# Designing a minibinder against HypA

The target is the hydrogenase maturation factor HypA from Thermoplasmata.

Target sequence: MHEFSVMSQIIDGLIEESKKWNAVKVEEVFLDLGDFTMLGEEQLKFSYEILSKDTILQGSTLTINHVKGTIECDCGFKGEMSPSEDSPHRIVPILECPKCRGPARIVNGRECTIKNLRLVVPDV

Starting binder: HESPAERERRKKEKLLPILLIAVRIALRNFIKAVNNGKSSRKDVADARVMYMTILIEYIELAAQLQ

Here is the predicted structure of the unmutated complex.
Amino acid sequence: MHEFSVMSQIIDGLIEESKKWNAVKVEEVFLDLGDFTMLGEEQLKFSYEILSKDTILQGSTLTINHVKGTIECDCGFKGEMSPSEDSPHRIVPILECPKCRGPARIVNGRECTIKNLRLVVPDV
Amino acid sequence: HESPAERERRKKEKLLPILLIAVRIALRNFIKAVNNGKSSRKDVADARVMYMTILIEYIELAAQLQ
Repeated sequence: MHEFSVMSQIIDGLIEESKKWNAVKVEEVFLDLGDFTMLGEEQLKFSYEILSKDTILQGSTLTINHVKGTIECDCGFKGEMSPSEDSPHRIVPILECPKCRGPARIVNGRECTIKNLRLVVPDV
Repeated sequence: HESPAERERRKKEKLLPILLIAVRIALRNFIKAVNNGKSSRKDVADARVMYMTILIEYIELAAQLQ
């Protein structure tokens, strides 16, 4: 999953939603971003700046809310898990339970969704 | 009526030139960070990661359209 392509799809959805409300301006966009999406916040913001140009979104603020990655395992472990953030490039993590080293499944942290949208609409 | 595959290809074709602009901006920002005597090691590393990430996405998208 790639930040620029993901943001392009998000922007298409934002434009459609803005049209439903006859918005004249978009002021603020709130995005929930999960740890296990492997999407870079700064790459998403960079993509937003470029892709929002010459659209109703130009000049709007993108606010990203991080959703902590959580896992569970058949061994009974449930807990938070973060991908490494120190690597100069992201490596796809092998999700292993820290207790039993068996396979873990993701409970939270796959989100890449619009939470809220602040619009300006016409008075009449 | 456009098929789902045709719609997806058309979206990618429109995105590719914009993504190339993004690559050029990210490269310029990286070069600026390298040449700026006040840049921290983190600033340079972050700019490098941005450039490499955007470049890889461009290469992959271009390959999908060939």

All structures here, and all verdicts on whether a mutation helps or harms binding, are computed rather than measured.

## 1. A22W

A22, in the binder's first helix, lies against target F4 and I50. Tryptophan here brings a large predicted loss. The mutant cannot be placed reliably on the target, probably because the indole needs more room than this site offers.

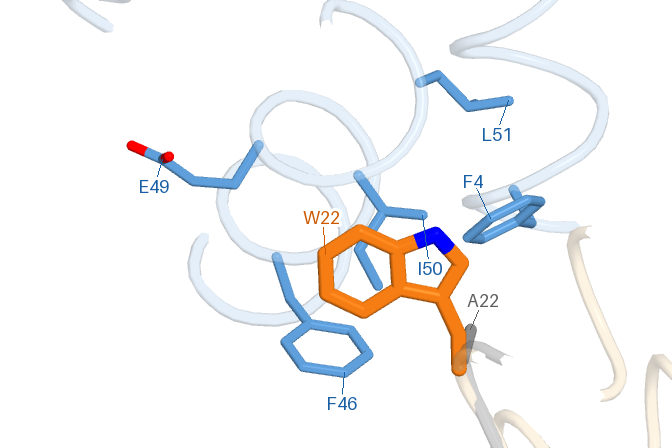
A22W, overlaid on the earlier pose near target F4, F46 and I50, with the old side chain gray, the new one orange and target residues blue. These views use one predicted model apiece and draw its polar contacts as dashes; a bond that most other predictions lack is treated as absent in the text.

## 2. E57V

E57, in the second helix, touches target H2 and F4 and hydrogen-bonds to S5 and the backbone of E3, F4 and S5, despite E3's nearby negative charge. Valine is predicted to be strongly deleterious. No dependable pose emerges, which suggests that those bonds, impossible for valine's side chain, help position the binder.

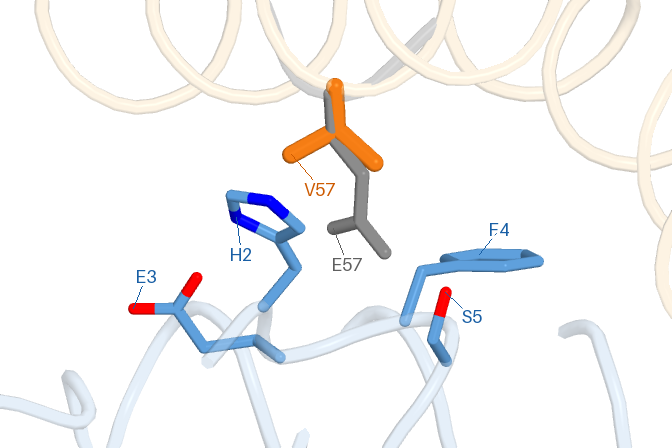
E57V, overlaid on the earlier pose beside target H2, E3, F4 and S5.

## 3. L19I

L19, in the first helix, rests against target F4. With isoleucine, predicted binding is improved, and this becomes the best design so far. I19 keeps the contact and binder I54 now reaches F4, while binder L15 and I18 lose it and E60 loses its hydrogen bond to target H2. These mixed shifts do not clearly explain the gain.

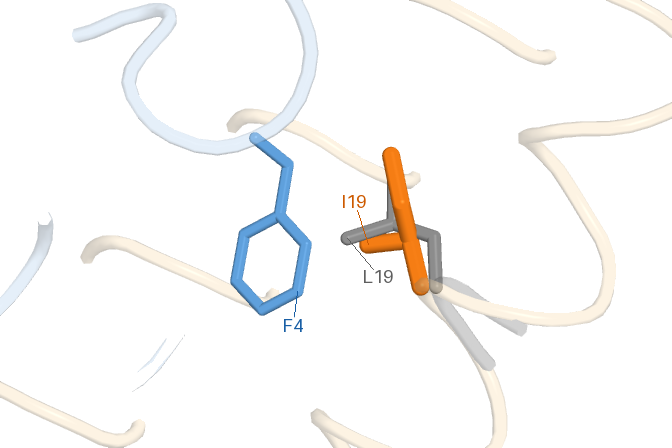
L19I beside target F4.

## 4. I25W

I25, in the first helix, contacts target F46. Tryptophan is predicted to impair binding severely. W25 still meets F46, so the contacts offer no explanation, though the larger ring may fit awkwardly.

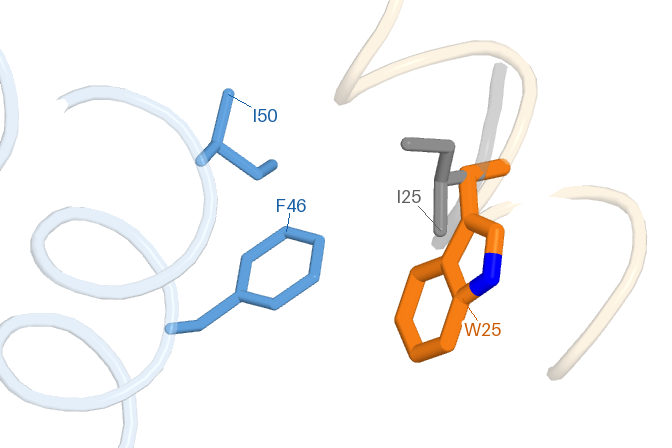
I25W with target F46 and I50.

## 5. A26F

The neighboring binder residue, A26, only grazes target F46. Predicted binding is greatly reduced with phenylalanine. The mutant has no trustworthy pose, perhaps because a rigid ring overfills the available space.

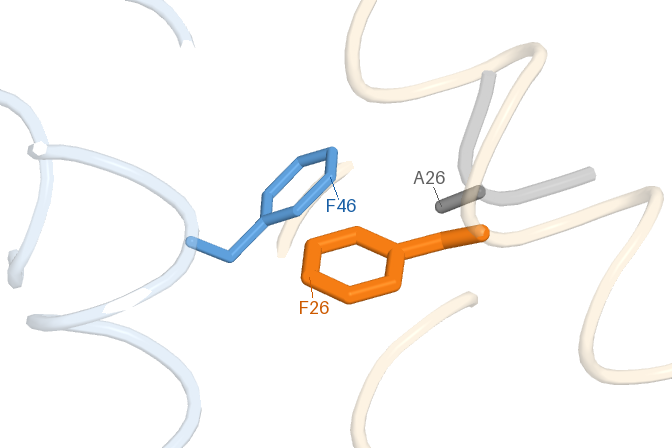
A26F beside target F46.

## 6. A26L/I54F

A26 makes marginal contact with target F46, while I54, in the second helix, touches target F4 and F46. The pair gives a predicted gain, and both mutations are carried forward.

L26 now sits against F46, and F54 spans F4, Q43 and F46. Binder L15 and I18 regain F4 and E60 bonds to target H2 again, although I18 loses target L51 and A22 loses F4. Fuller hydrophobic packing around the target's phenylalanines is a plausible cause, but neither mutation can be credited alone.

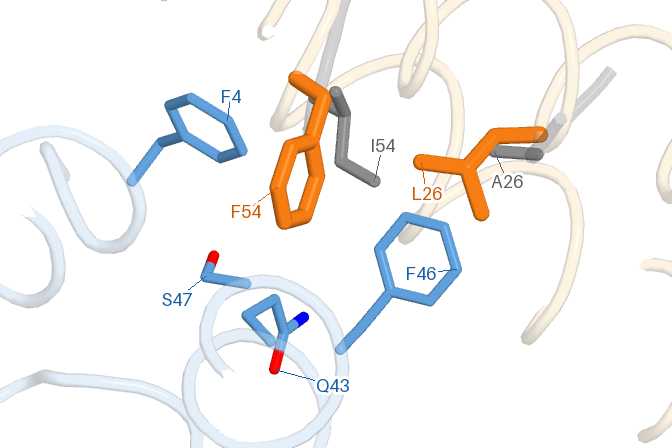
A26L/I54F with target F4, Q43, F46 and S47.

## 7. M50F/E57D

In the second helix, M50 contacts target E42, Q43 and F46, and E57 bonds to the target's N-terminal segment. The result is a large predicted loss.

F50 keeps methionine's partners. D57 gains a hydrogen bond to target H2 and a salt bridge with R90, but loses the bonds to F4 and S5. Aspartate may be too short to reach them, though F50 could share the blame.

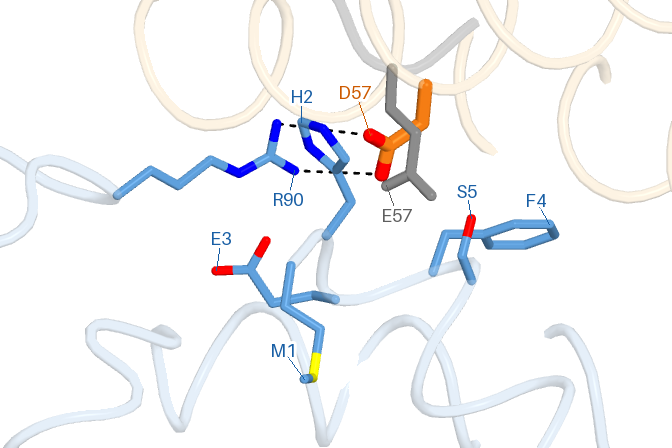
E57D with target H2, E3, F4, S5 and R90.

## 8. F54L

Binder F54 touches target F4, Q43 and F46. Leucine is predicted to be deleterious, so phenylalanine stays. L54 retains only F4, and binder L15 and I18 lose that residue, while A22 picks up both target phenylalanines and I18 reaches target L51. The ring of F54 appears to bridge this surface better than leucine can.

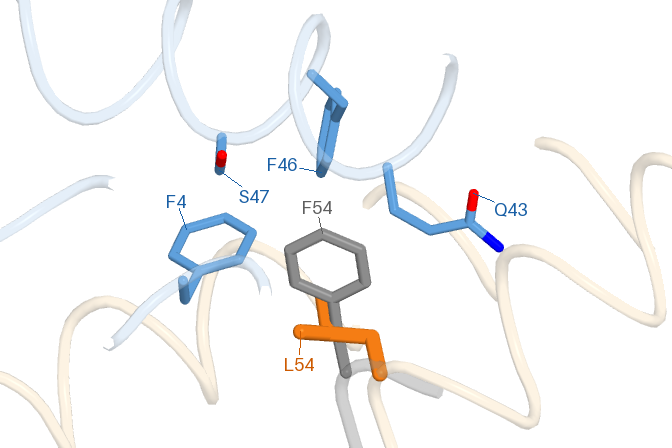
F54L with target F4, Q43, F46 and S47.

## 9. I19L

Binder I19 lies against target F4. Restoring the original leucine is predicted to improve binding, and the mutation is kept. The contacts are unchanged and do not account for this. Since the opposite swap was favored earlier, the preference may depend on the surroundings, which now include binder L26 and F54.

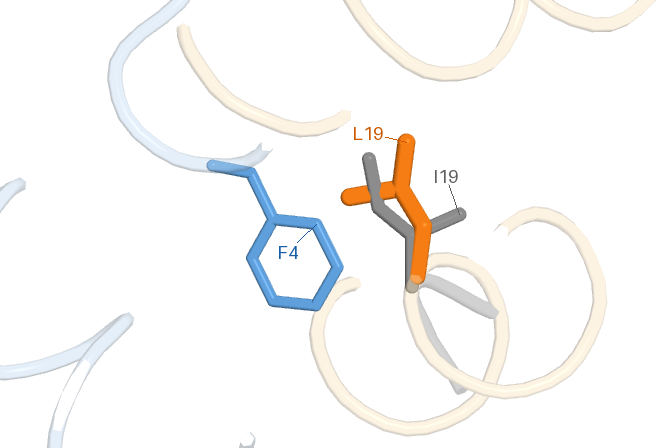
I19L beside target F4.

## 10. L19Y

Binder L19 contacts target F4. With tyrosine, predicted binding is sharply reduced. No reliable complex is found, suggesting that a site suited to either leucine or isoleucine cannot accommodate a longer aromatic side chain with a polar tip.

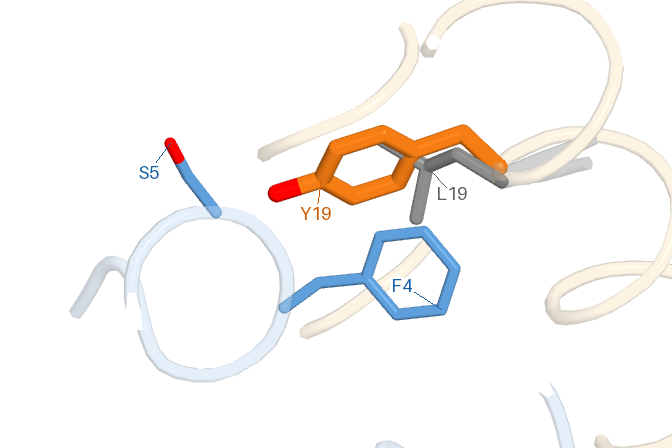
L19Y with target F4 and S5.

## 11. I18V/I56E/E57S

Binder I18 touches target F4, I56 brushes target R90, and E57 bonds to target E3, F4 and S5. Together the mutations are predicted to be highly deleterious.

V18 still meets F4, but E56 finds no lasting partner, not even the oppositely charged R90. S57 merely touches target H2, and binder T53 loses target Q43. The missing hydrogen bonds at position 57 are a likely cause, although this mutant does not isolate them.

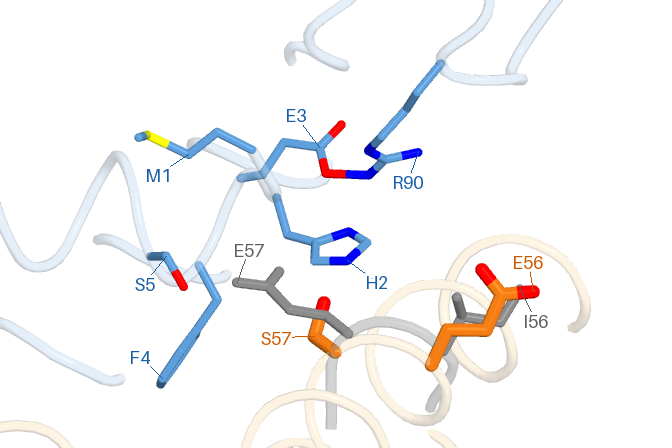
I56E/E57S with target H2, E3, F4, S5 and R90.

## 12. E57F

Binder E57 lies against target H2 and F4 while hydrogen-bonding to E3, F4 and S5. Phenylalanine produces a predicted loss, and glutamate is retained.

F57 covers H2, F4 and S5 without those bonds. Binder F54 and the backbone of T53 engage H2, and A22 reaches target F46. However, binder L15 loses target S8, T53 loses Q43 and E60 loses its bond to H2. The new contacts seem to compensate only partly for glutamate's network.

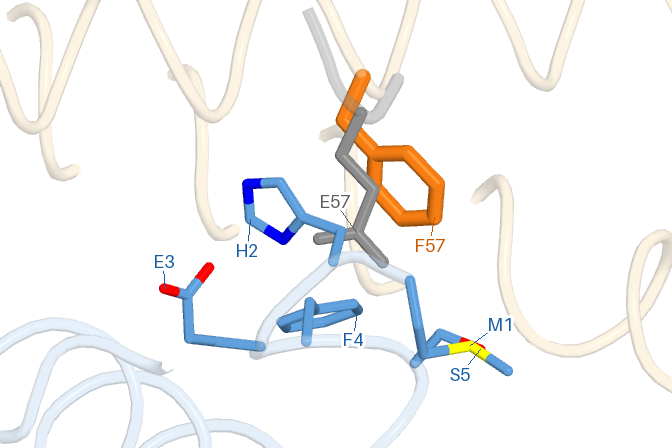
E57F with target H2, E3, F4 and S5.

## 13. L15V/L26F/E57Q

Binder L15 contacts target F4, S5 and S8, L26 contacts target F46, and E57 bonds to the target's N-terminal segment. This combination is predicted to impair binding greatly. The pose is too uncertain to interpret. Phenylalanine at 26 has already fared poorly alone, so the result cannot tell us whether V15 or Q57 would be tolerated.

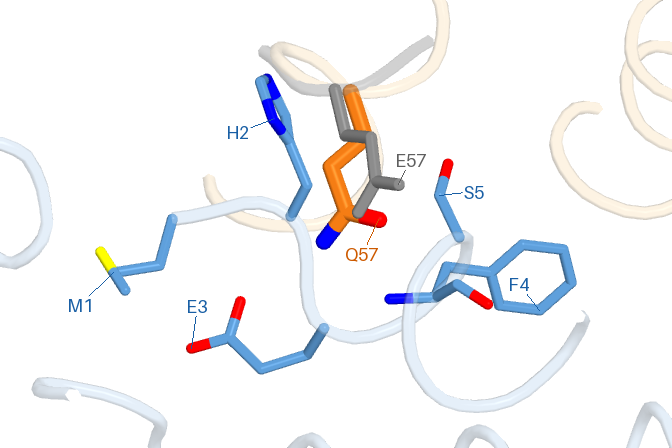
E57Q, overlaid on the earlier pose beside target H2, E3, F4 and S5.

## 14. E13K/I18K/Y58F

Binder I18 touches target F4, whereas E13 in the first helix and Y58 in the second make no persistent target contact. The mutations are predicted to be beneficial, and all three enter the best design so far.

K18 reaches both F4 and L51, plausibly using its long hydrocarbon stem while its charged tip stays solvated. K13 and F58 remain out of contact, but could affect the binder's fold or its electrostatics. The individual contributions are unresolved.

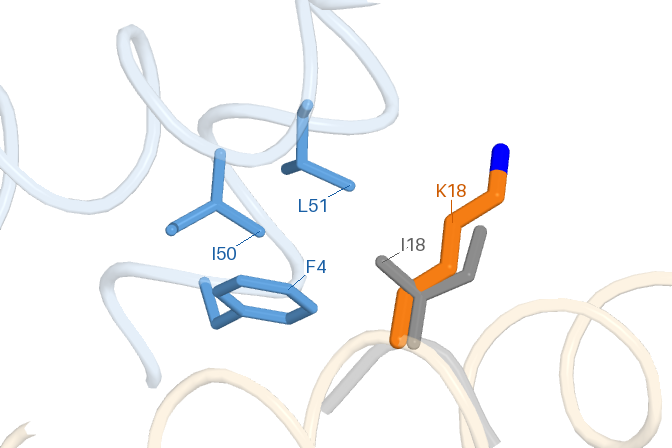
I18K with target F4, I50 and L51.

## 15. L15H

L15, in the first helix, lies across target F4, S5 and S8. Histidine causes a large predicted loss. H15 hydrogen-bonds to S8 but gives up F4 and S5. Binder K18 also loses F4, and E57 loses its bond to the backbone of target E3. The new polar contact appears to be a poor exchange for leucine's packing.

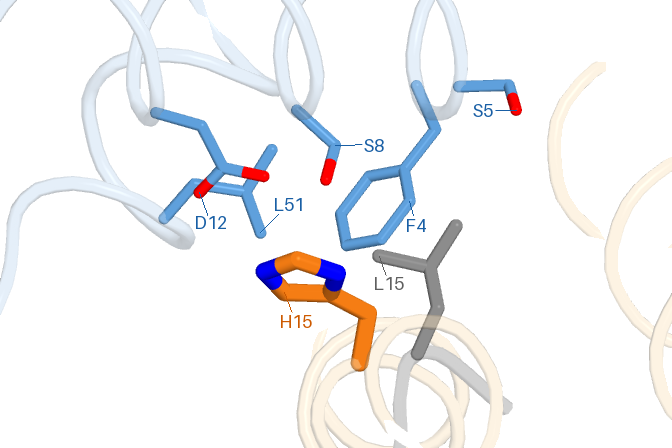
L15H with target F4, S5 and S8.

## 16. K18E/I25Q

Binder K18 touches target F4 and L51, and I25 touches target F46. Predicted binding is reduced, and neither mutation is kept. E18 and Q25 retain the same partners, so the contacts leave the loss unexplained. A negative charge near an acidic target, or a polar amide against F46, might be responsible.

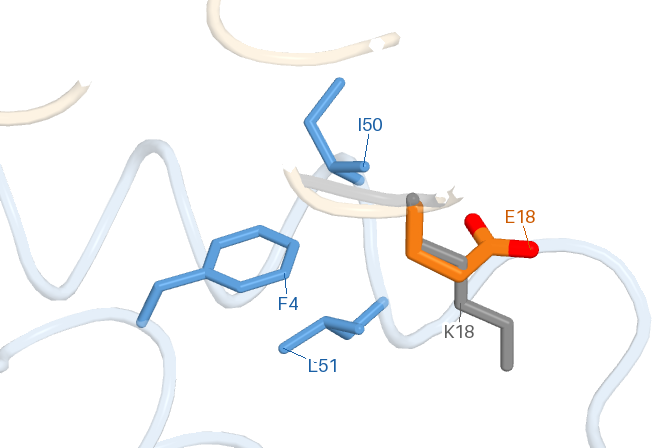
K18E with target F4, I50 and L51.

## What the predictions favor on HypA

The best design overall is mutant 14, which carries E13K/I18K/A26L/I54F/Y58F relative to the start. Its predicted binding is greatly improved, and its interface is modelled with confidence.

Final binder: HESPAERERRKKKKLLPKLLIAVRILLRNFIKAVNNGKSSRKDVADARVMYMTFLIEFIELAAQLQ

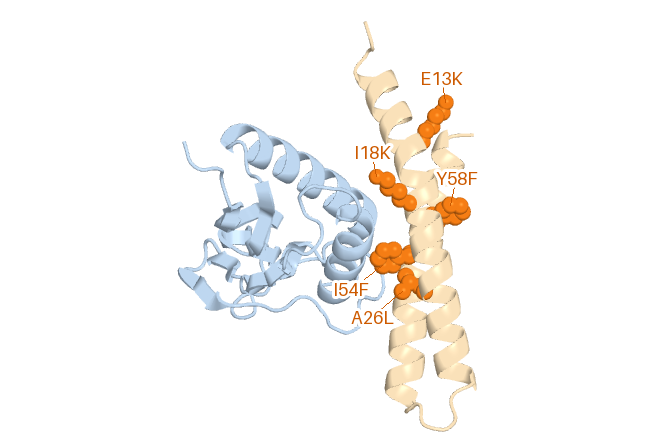
The final complex, with the target pale blue, the binder pale orange and side chains that differ from the start as orange spheres.

The predictions favor close hydrophobic packing around target F4 and F46. On the binder, L15 and L19 cover F4, I25 and L26 cover F46, and an aromatic F54 bridges the two. Leucine and isoleucine each suit position 19, depending on context. Binder K18 extends the patch to target L51, while M50 and T53 meet target Q43, though these residues were never tested alone.

The main polar feature is binder E57, whose length and carboxylate appear well matched to the backbone of target E3, F4 and S5 and to the S5 side chain. Binder E60 adds a hydrogen bond to target H2. Every mutant replacing E57 is predicted to bind less well, although only valine and phenylalanine were tried in isolation.

The predictions argue against bulky aromatics at binder positions 19, 22, 25 and 26, histidine at 15, and a smaller leucine at 54. New hydrogen bonds or salt bridges do not rescue the mutants that give up the packing around target F4 or the bonds made by binder E57.